Minibinder variants against a bacterial cupin type-2 domain-containing protein

Target sequence: MFKRDIPPTAAIPRLASAAALALVAAWTVATADQGPAFIHEPDSPELEWGPCPDFMPDGCRLAVLQGDPAQPNADVFFLLPGNSTAPHHWHTSAERMVLVSGEMQVDYDDQDPVVLRPGTYAYGPARLAHTTHCTSDEDCILFIAFEEPVDAHASHDD

Starting binder, 65 residues: QGRFMTPEEVEEAEKKKEYYKKKVEAYKAAGGGDDDEYFYWWREYLLYMYYFKKNENLVKRLAAQ

Predicted structure:
Amino acid sequence: MFKRDIPPTAAIPRLASAAALALVAAWTVATADQGPAFIHEPDSPELEWGPCPDFMPDGCRLAVLQGDPAQPNADVFFLLPGNSTAPHHWHTSAERMVLVSGEMQVDYDDQDPVVLRPGTYAYGPARLAHTTHCTSDEDCILFIAFEEPVDAHASHDD
Amino acid sequence: QGRFMTPEEVEEAEKKKEYYKKKVEAYKAAGGGDDDEYFYWWREYLLYMYYFKKNENLVKRLAAQ
């Protein structure tokens, strides 16, 4: 259940293992042990808001809705304070998004800016750098389904 | 996620949350940030916040016994 306490995997010596033999029979019981359905409202007391990556503006918050951020297919709420900007950045993952509240403008590289209003769907391709503005006085809350592990990287030329 | 955590598992999640919080804070205090090592600690912190908060009601019921 609990995750390992060991730092990143790339530095750990490769172990010879027979783990490949176990992968063939993975089709069983996919739906029987998934646990109950649940919902999250943005103001739900069951959400805990953590920090955004360090380059993000003060007050930026991020909450896991389901999944493991170190694995594919985690879902989050991303909160950007009203009248603030997430500086130019990119993700290793594509983002499938719906704006929950506020008004948001996203300046994707080499495209015209796009404006999101509550209910707007946006697809952000992997590695397409962008600047994100919460243009409303109220905070922006964005639902993001990440296809790959969660990250965000500030552009180096800043 | 898929099942309710036991009281012991909820306590472990809280301890892990605090452990990873301190790792993130220490890495930033040492001048690090937003690289692969930072994201390892940051993802674990987000994960254990999620696990603990999702099961917080159970922790409160245990404390009332």
């Amino acid at each position: 259940m609990f995750k390992r306490d060991i730092p990143p995997t790339a530095a750990i010596p490769r172990l010879a293992s027979a783990a490949a033999l176990a992968l063939v029979a993975a089709w069983t019981v996919a739906t029987a042990d998934q646990g109950p359905a649940f919902i999250h409202e943005p103001d739900s007391p069951e959400l805990e808001w953590g920090p955004c990556p360090d380059f993000m503006p003060d007050g930026c918050r991020l909450a896991v809705l389901q999944g493991d951020p170190a694995q594919p297919n985690a879902d989050v709420f991303f909160l950007l304070p009203g009248n603030s900007t997430a500086p130019h950045h990119w993700h290793t993952s594509a983002e499938r998004m719906v704006l929950v509240s506020g008004e948001m403008q996203v300046d994707y590289d080499d495209q015209d800016p796009v404006v999101l209003r509550p209910g707007t769907y946006a697809y952000g391709p992997a590695r397409l750098a962008h600047t994100t503005h919460c243009t409303s006085d109220e905070d922006c809350i964005l639902f993001i389904a990440f296809e790959e592990p969660v990250d965000a990287h500030a552009s180096h030329d800043d | 996620q898929g099942r309710f955590m036991t009281p012991e598992e909820v306590e472990e999640a809280e301890k892990k949350k605090e452990y990873y919080k301190k790792k993130v804070e220490a890495y930033k205090a040492a001048g690090g940030g937003d690289d692969d090592e930072y994201f390892y600690w940051w993802r674990e912190y987000l994960l254990y916040m999620y696990y603990f908060k999702k099961n917080e009601n159970l922790v409160k019921r245990l404390a009332a016994q």

The site on this cupin protein combines strand residues L62 and V64 to Q66 with several loops, chiefly P45 to D54, G67 to A70 and P149 to H156. The starting binder covers it mainly with its second helix, from F39 to K53, while K17 and K28 on the first helix form salt bridges with target E48 and D54. All structures and outcomes here are computed, and none comes from an experiment.

Each candidate is built from and compared with the parent sequence, meaning the best design so far. Mutations always refer to the binder.

Candidate 1 combines D35E and F39M on the second helix. D35 has no stable target contact, while F39 rests against target P53, D151, A152 and H153. The pair is predicted to make the binder stickier toward the target, and both mutations enter the parent sequence. M39 keeps those contacts except A152, and E35 grazes target H153 and A154. The binder resettles: Y38 meets target P53 and hydrogen-bonds to the D54 backbone, Y27 reaches target D54, and K28 loses its salt bridge. Flexible methionine may permit a fit that the rigid ring does not, but neither mutation can be credited alone.

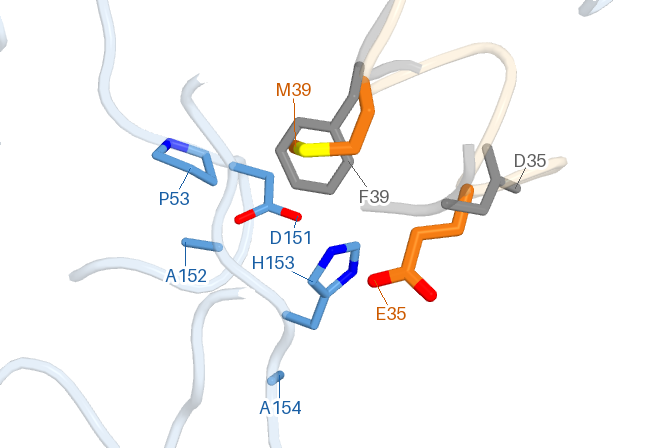
F39M and D35E, with old side chains in gray, new ones in orange, and target P53 and D151 to A154 in blue. Here and below, any dashes link polar atoms that lie close in one sampled model; some don't hold up in repeat predictions, and the text doesn't count them.

Candidate 2 carries E37I, at a second-helix position with no lasting target contact. The prediction flags a possible no-op for affinity, and the parent sequence stays. I37 does not engage the target either, which may explain the indifference, although the binder moves and K28 loses touch with target D54.

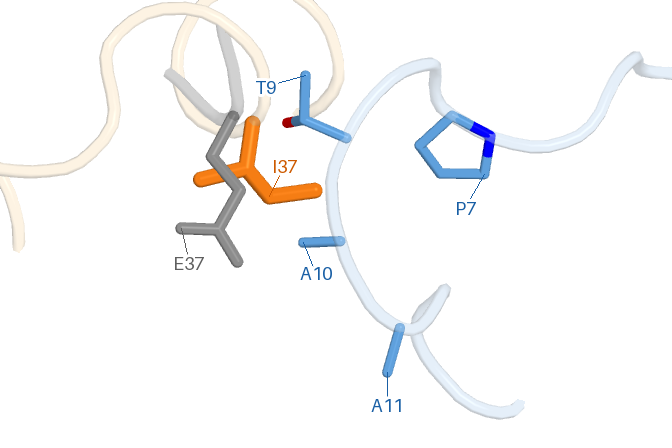
E37I, with the old binder laid onto the new pose, near target P7, T9, A10 and A11.

Candidate 3 pairs K28D on the first helix with L46A on the second. K28 lies against target D54, and L46 against target L62. The computed verdict is strongly detrimental, and the pair is dropped. The binder cannot be placed reliably, so its new contacts are unknown. Aspartate could repel target D54, and alanine could leave a hydrophobic gap over target L62. Either or both may be responsible.

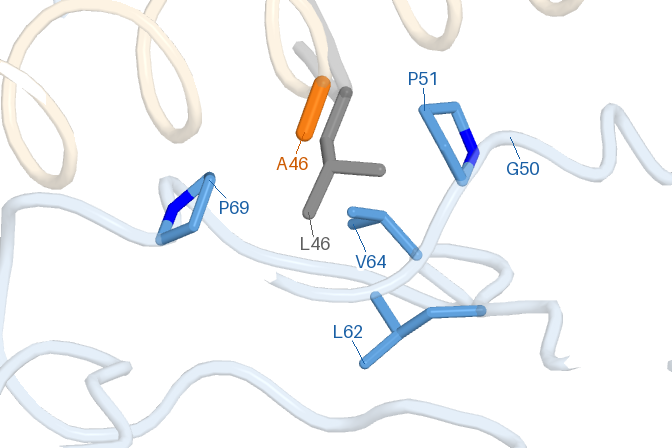
L46A with target G50, P51, L62, V64 and P69.

Candidate 4 reverses a charge with E37K, where the glutamate has no steady partner on the target. With lysine in place, the binder is predicted to match the parent sequence, which is retained. K37 finds no partner either, suggesting that charge here matters little to the interface.

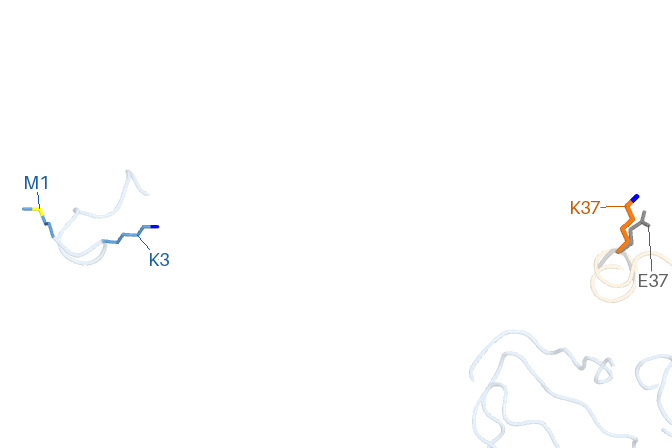
E37K with target M1 and K3.

Candidate 5 alters the binder by E37S and W42I. E37 is free of the target, whereas W42, on the same helix, nestles among target C52, P53, L62 and V150 and hydrogen-bonds to the P51 backbone. The modelled grip loosens, and neither mutation is kept. S37 stays unengaged, and I42 touches only target P51. In the adjusted pose, L46 reaches target G50 and M49 reaches target W49, while M39 loses target H153. Since position 37 tolerates other changes, W42I is the likelier cause: isoleucine has neither the broad ring nor the side-chain NH donor of tryptophan.

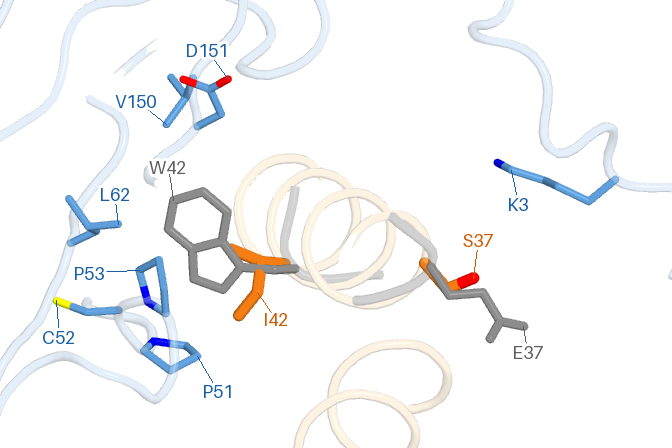
W42I and E37S with target P51 to P53, L62, V150 and D151.

Candidate 6 introduces K53Y farther along the second helix. K53 lies along target E46 and E48 and donates a hydrogen bond to the backbone of target P45. The mutation renders the binder less sticky in the prediction and is set aside. The binder repositions, with Y53 retaining only target E48. A flexible, positive side chain probably suits this acidic loop better than a neutral ring does.

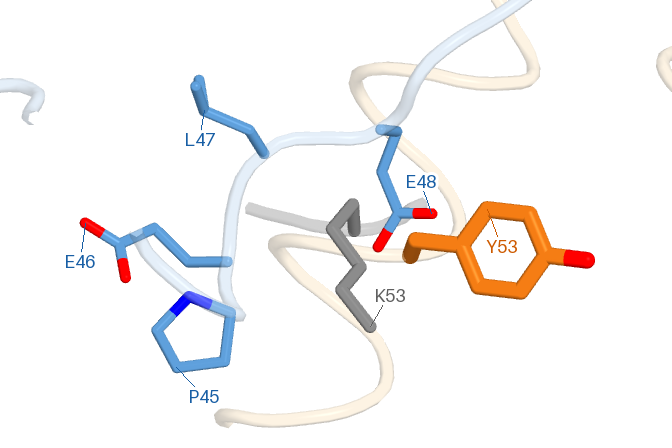
K53Y with target P45, E46, L47 and E48.

Candidate 7 carries Y40R, replacing a second-helix tyrosine that makes no persistent target contact. The computed flag is a possible no-op for affinity, so the parent sequence stands. The pose changes, but R40 also remains unengaged, and its added charge apparently has little to act on.

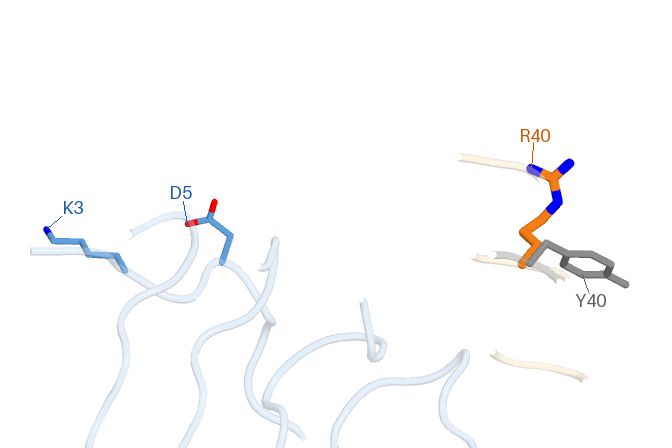
Y40R with target K3 and D5.

Candidate 8 introduces M49F on the second helix, where methionine lies across target E48 and G50. The predicted verdict is strongly detrimental, and M49 stays. F49 keeps target E48 but exchanges G50 for W49 as the binder moves. Glycine lets a neighbour come close to the backbone, and a slender methionine may fit that shallow surface where a rigid ring cannot.

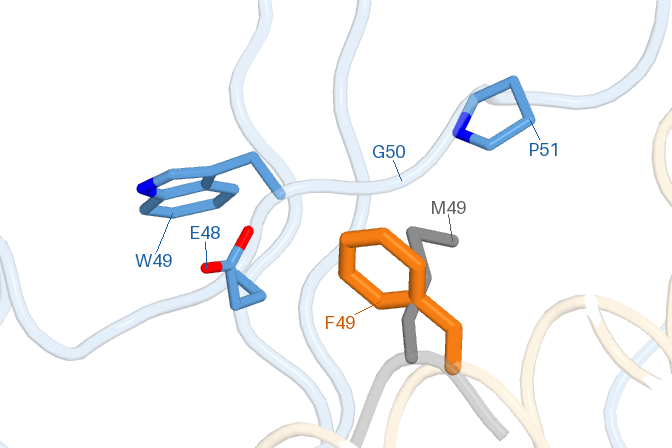
M49F with target E48, W49, G50 and P51.

Candidate 9 combines D36S and Y40F, both at second-helix positions without stable target contacts. With these in place, the binder is expected to perform about like the parent sequence, and neither is adopted. The new side chains also stay clear of the target, so the lost carboxylate and phenolic hydroxyl seem dispensable.

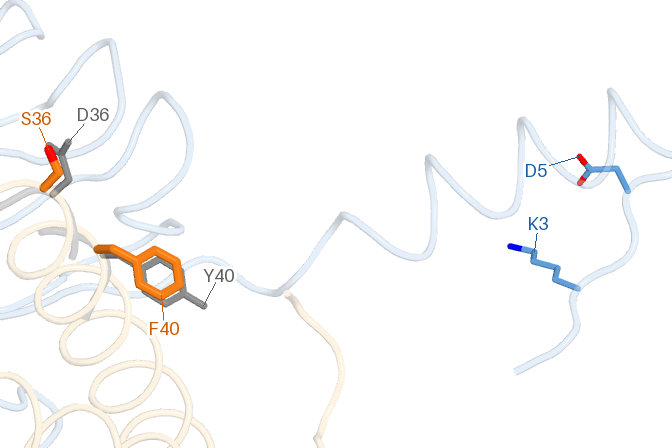
Y40F and D36S with target K3 and D5.

Candidate 10 alters the binder by E35T and L46T. E35 brushes target H153 and A154, and L46 covers target L62. The predicted grip loosens greatly, and the pair is dropped. T35 has no steady contact, and T46 touches target P69 instead of L62. As the binder shifts, K28 regains its salt bridge with target D54, but Y27 loses that residue and M39 loses target H153. Together with candidate 3, this suggests that position 46 needs the hydrophobic reach of leucine, though neither candidate isolates it.

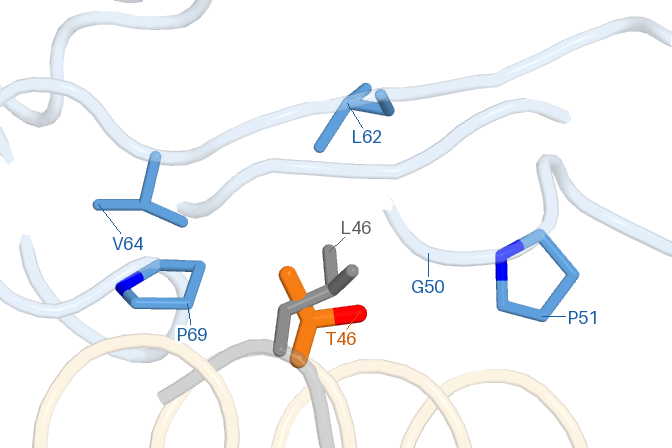
L46T with target G50, P51, L62, V64 and P69.

Candidate 11 pairs M39H with R43N on the second helix. M39 touches target P53, D151 and H153, while R43 runs along target P69 and A70 and hydrogen-bonds to the V150 backbone. The pair is predicted to leave the binder far less sticky and is not kept. No trustworthy bound arrangement emerges. Asparagine may be too short to span the arginine's contacts, and histidine puts a polar ring in place of a flexible chain, but their effects cannot be separated.

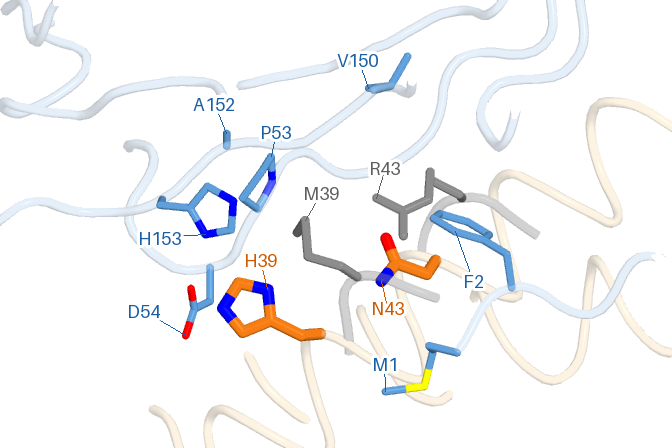
R43N and M39H with target residues including P53, D54, V150, A152 and H153.

Candidate 12 carries Y51L, at a second-helix position with no lasting target contact. The prediction flags a possible affinity gain, and Y51L joins the parent sequence. L51 makes no stable contact either, so direct contacts do not explain the result. Leucine favors helices and might steady the one that carries the interface.

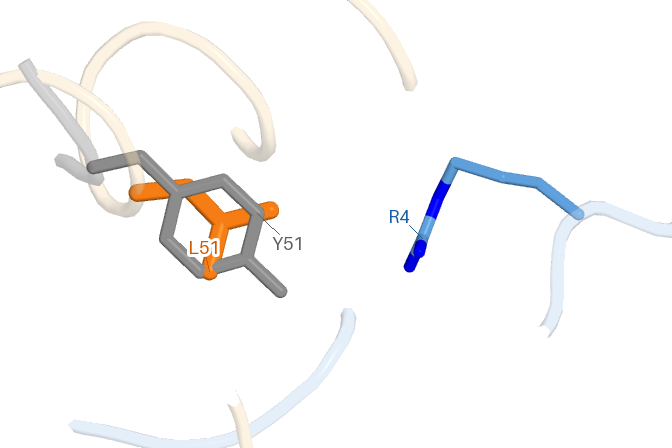
Y51L with target R4.

Candidate 13 combines M39I and Y40R. M39 sits against target P53, D151 and H153, and in the current parent's structure Y40 touches target M1 and F2. The computed verdict is inconsequential, leaving the parent sequence unchanged. I39 keeps only target D151, R40 has no steady partner, and E35 gains a hydrogen bond to target H153. That bond may offset the losses, or the lost contacts may contribute little.

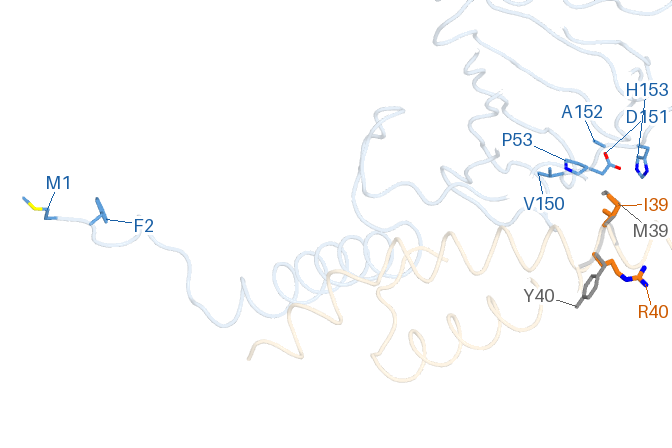
M39I and Y40R with target M1, F2, P53 and V150 to H153.

Candidate 14 introduces Q1G in the binder's N-terminal loop, where glutamine just grazes target D33. With glycine in place, the binder is predicted to match the parent sequence, which stays. G1 makes a similarly faint contact with target F38, as might be expected of a mobile chain end that contributes little.

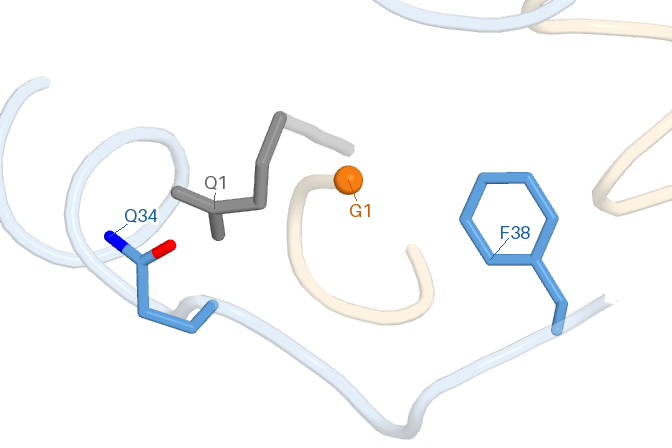
Q1G, with the old binder laid onto the new pose, near target Q34 and F38.

Candidate 15 alters the binder by Y40E, replacing the ring that rests on target M1 and F2. The modelled grip stays about as it was, and the mutation is not adopted. E40 holds no stable contact, which suggests that touching the target's N-terminus adds little.

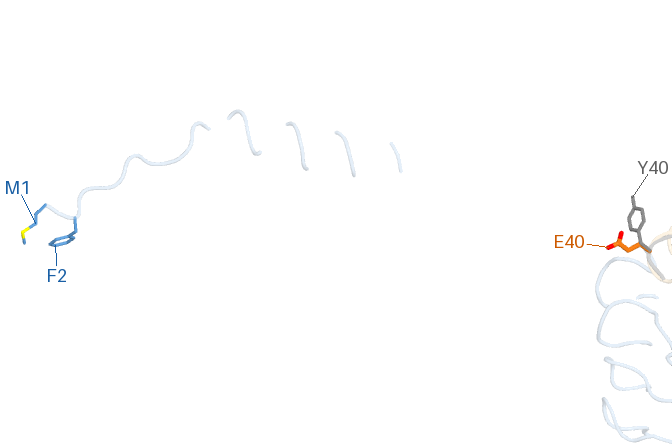
Y40E with target M1 and F2.

Candidate 16 carries Y40A, trimming the same side chain beside target M1 and F2 to a methyl group. The binder is predicted to be no more or less sticky, and the parent sequence stands. A40 does not engage the target. Aromatic, positive, negative and small residues all fare similarly here, so the position appears permissive.

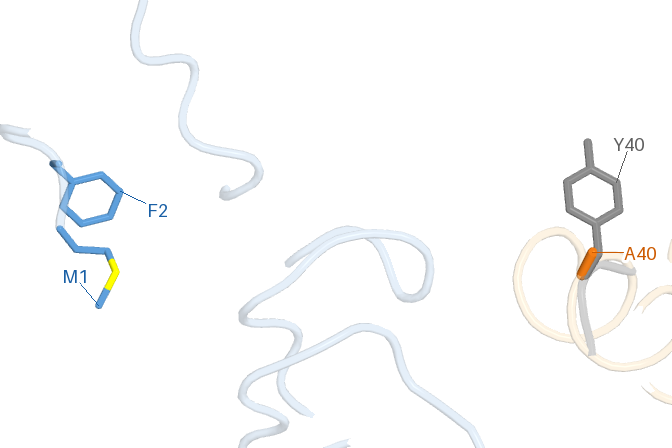
Y40A with target M1 and F2.

Candidate 17 introduces F52L, at a second-helix position without a persistent target contact. The computed flag is a possible affinity gain, and F52L is carried forward. L52 also stays off the target, but the binder resettles so that K53 touches target L47 and N57 hydrogen-bonds to the backbone of target E46. The effect is probably indirect, perhaps through a change in the binder's own packing that seats this end of the helix better.

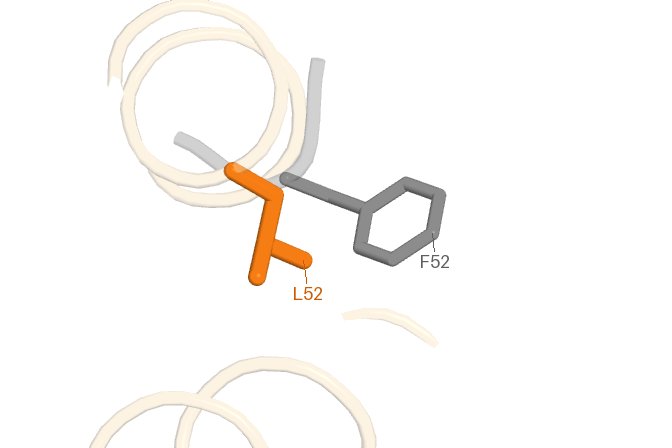
F52L, with no target residue close enough to be drawn.

Candidate 18 carries R3F in the N-terminal loop, where arginine leans on target P36. The predicted verdict is inconsequential, and R3 stays. F3 only skims target A32, D33 and Q34, again suggesting that this end of the binder contributes little.

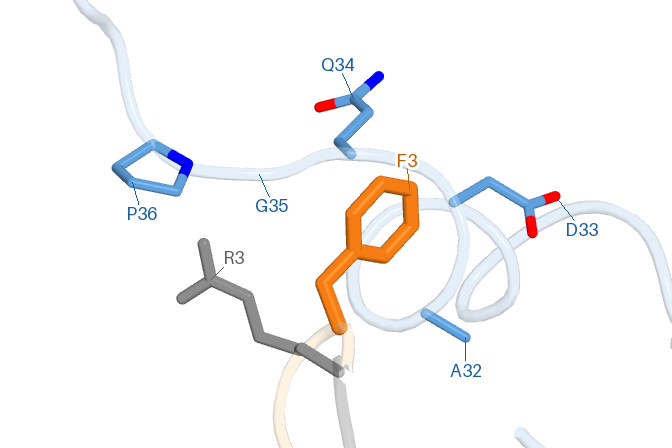
R3F with target A32 to P36.

The best design overall is candidate 17, which carries D35E, F39M, Y51L and F52L. It is predicted to bind far better than the starting binder, and its interface is modelled with confidence.

Final sequence: QGRFMTPEEVEEAEKKKEYYKKKVEAYKAAGGGDEDEYMYWWREYLLYMYLLKKNENLVKRLAAQ

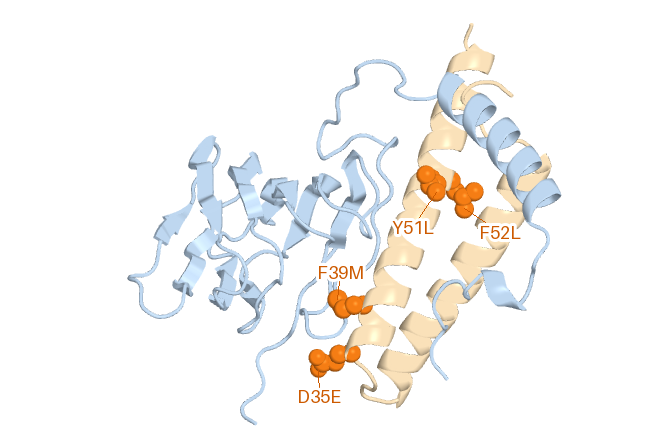
The whole final complex, with the target in pale blue, the binder in pale orange and side chains that differ from the start as orange spheres.

For this target, the predictions favor a helix that lays hydrophobic side chains over target L62 and the nearby proline-rich loops while hydrogen-bonding to exposed backbone. Single mutations give the clearest support to a slender methionine at binder position 49, over target G50, and a flexible, positive lysine at 53, beside target E46 and E48. Paired mutations suggest a large ring with a hydrogen-bond donor at 42, a leucine-sized hydrophobe at 46 and a long donor such as arginine at 43. Methionine fits at 39, where isoleucine also appears tolerated. Binder Y27, Y38, Y45, L47, Y50 and N57 extend the interface, and R61 forms a salt bridge with target E46, but these positions are untested.

Away from direct contact, the predictions favor leucine over the original aromatics at binder positions 51 and 52, and are largely indifferent to the changes tried at 1, 3, 36 and 40 and to isoleucine or lysine at 37. They argue against phenylalanine at 49 and tyrosine at 53. Less certainly, they also disfavor shortening the side chains at 42, 43 or 46, or placing an acid at 28 beside target D54.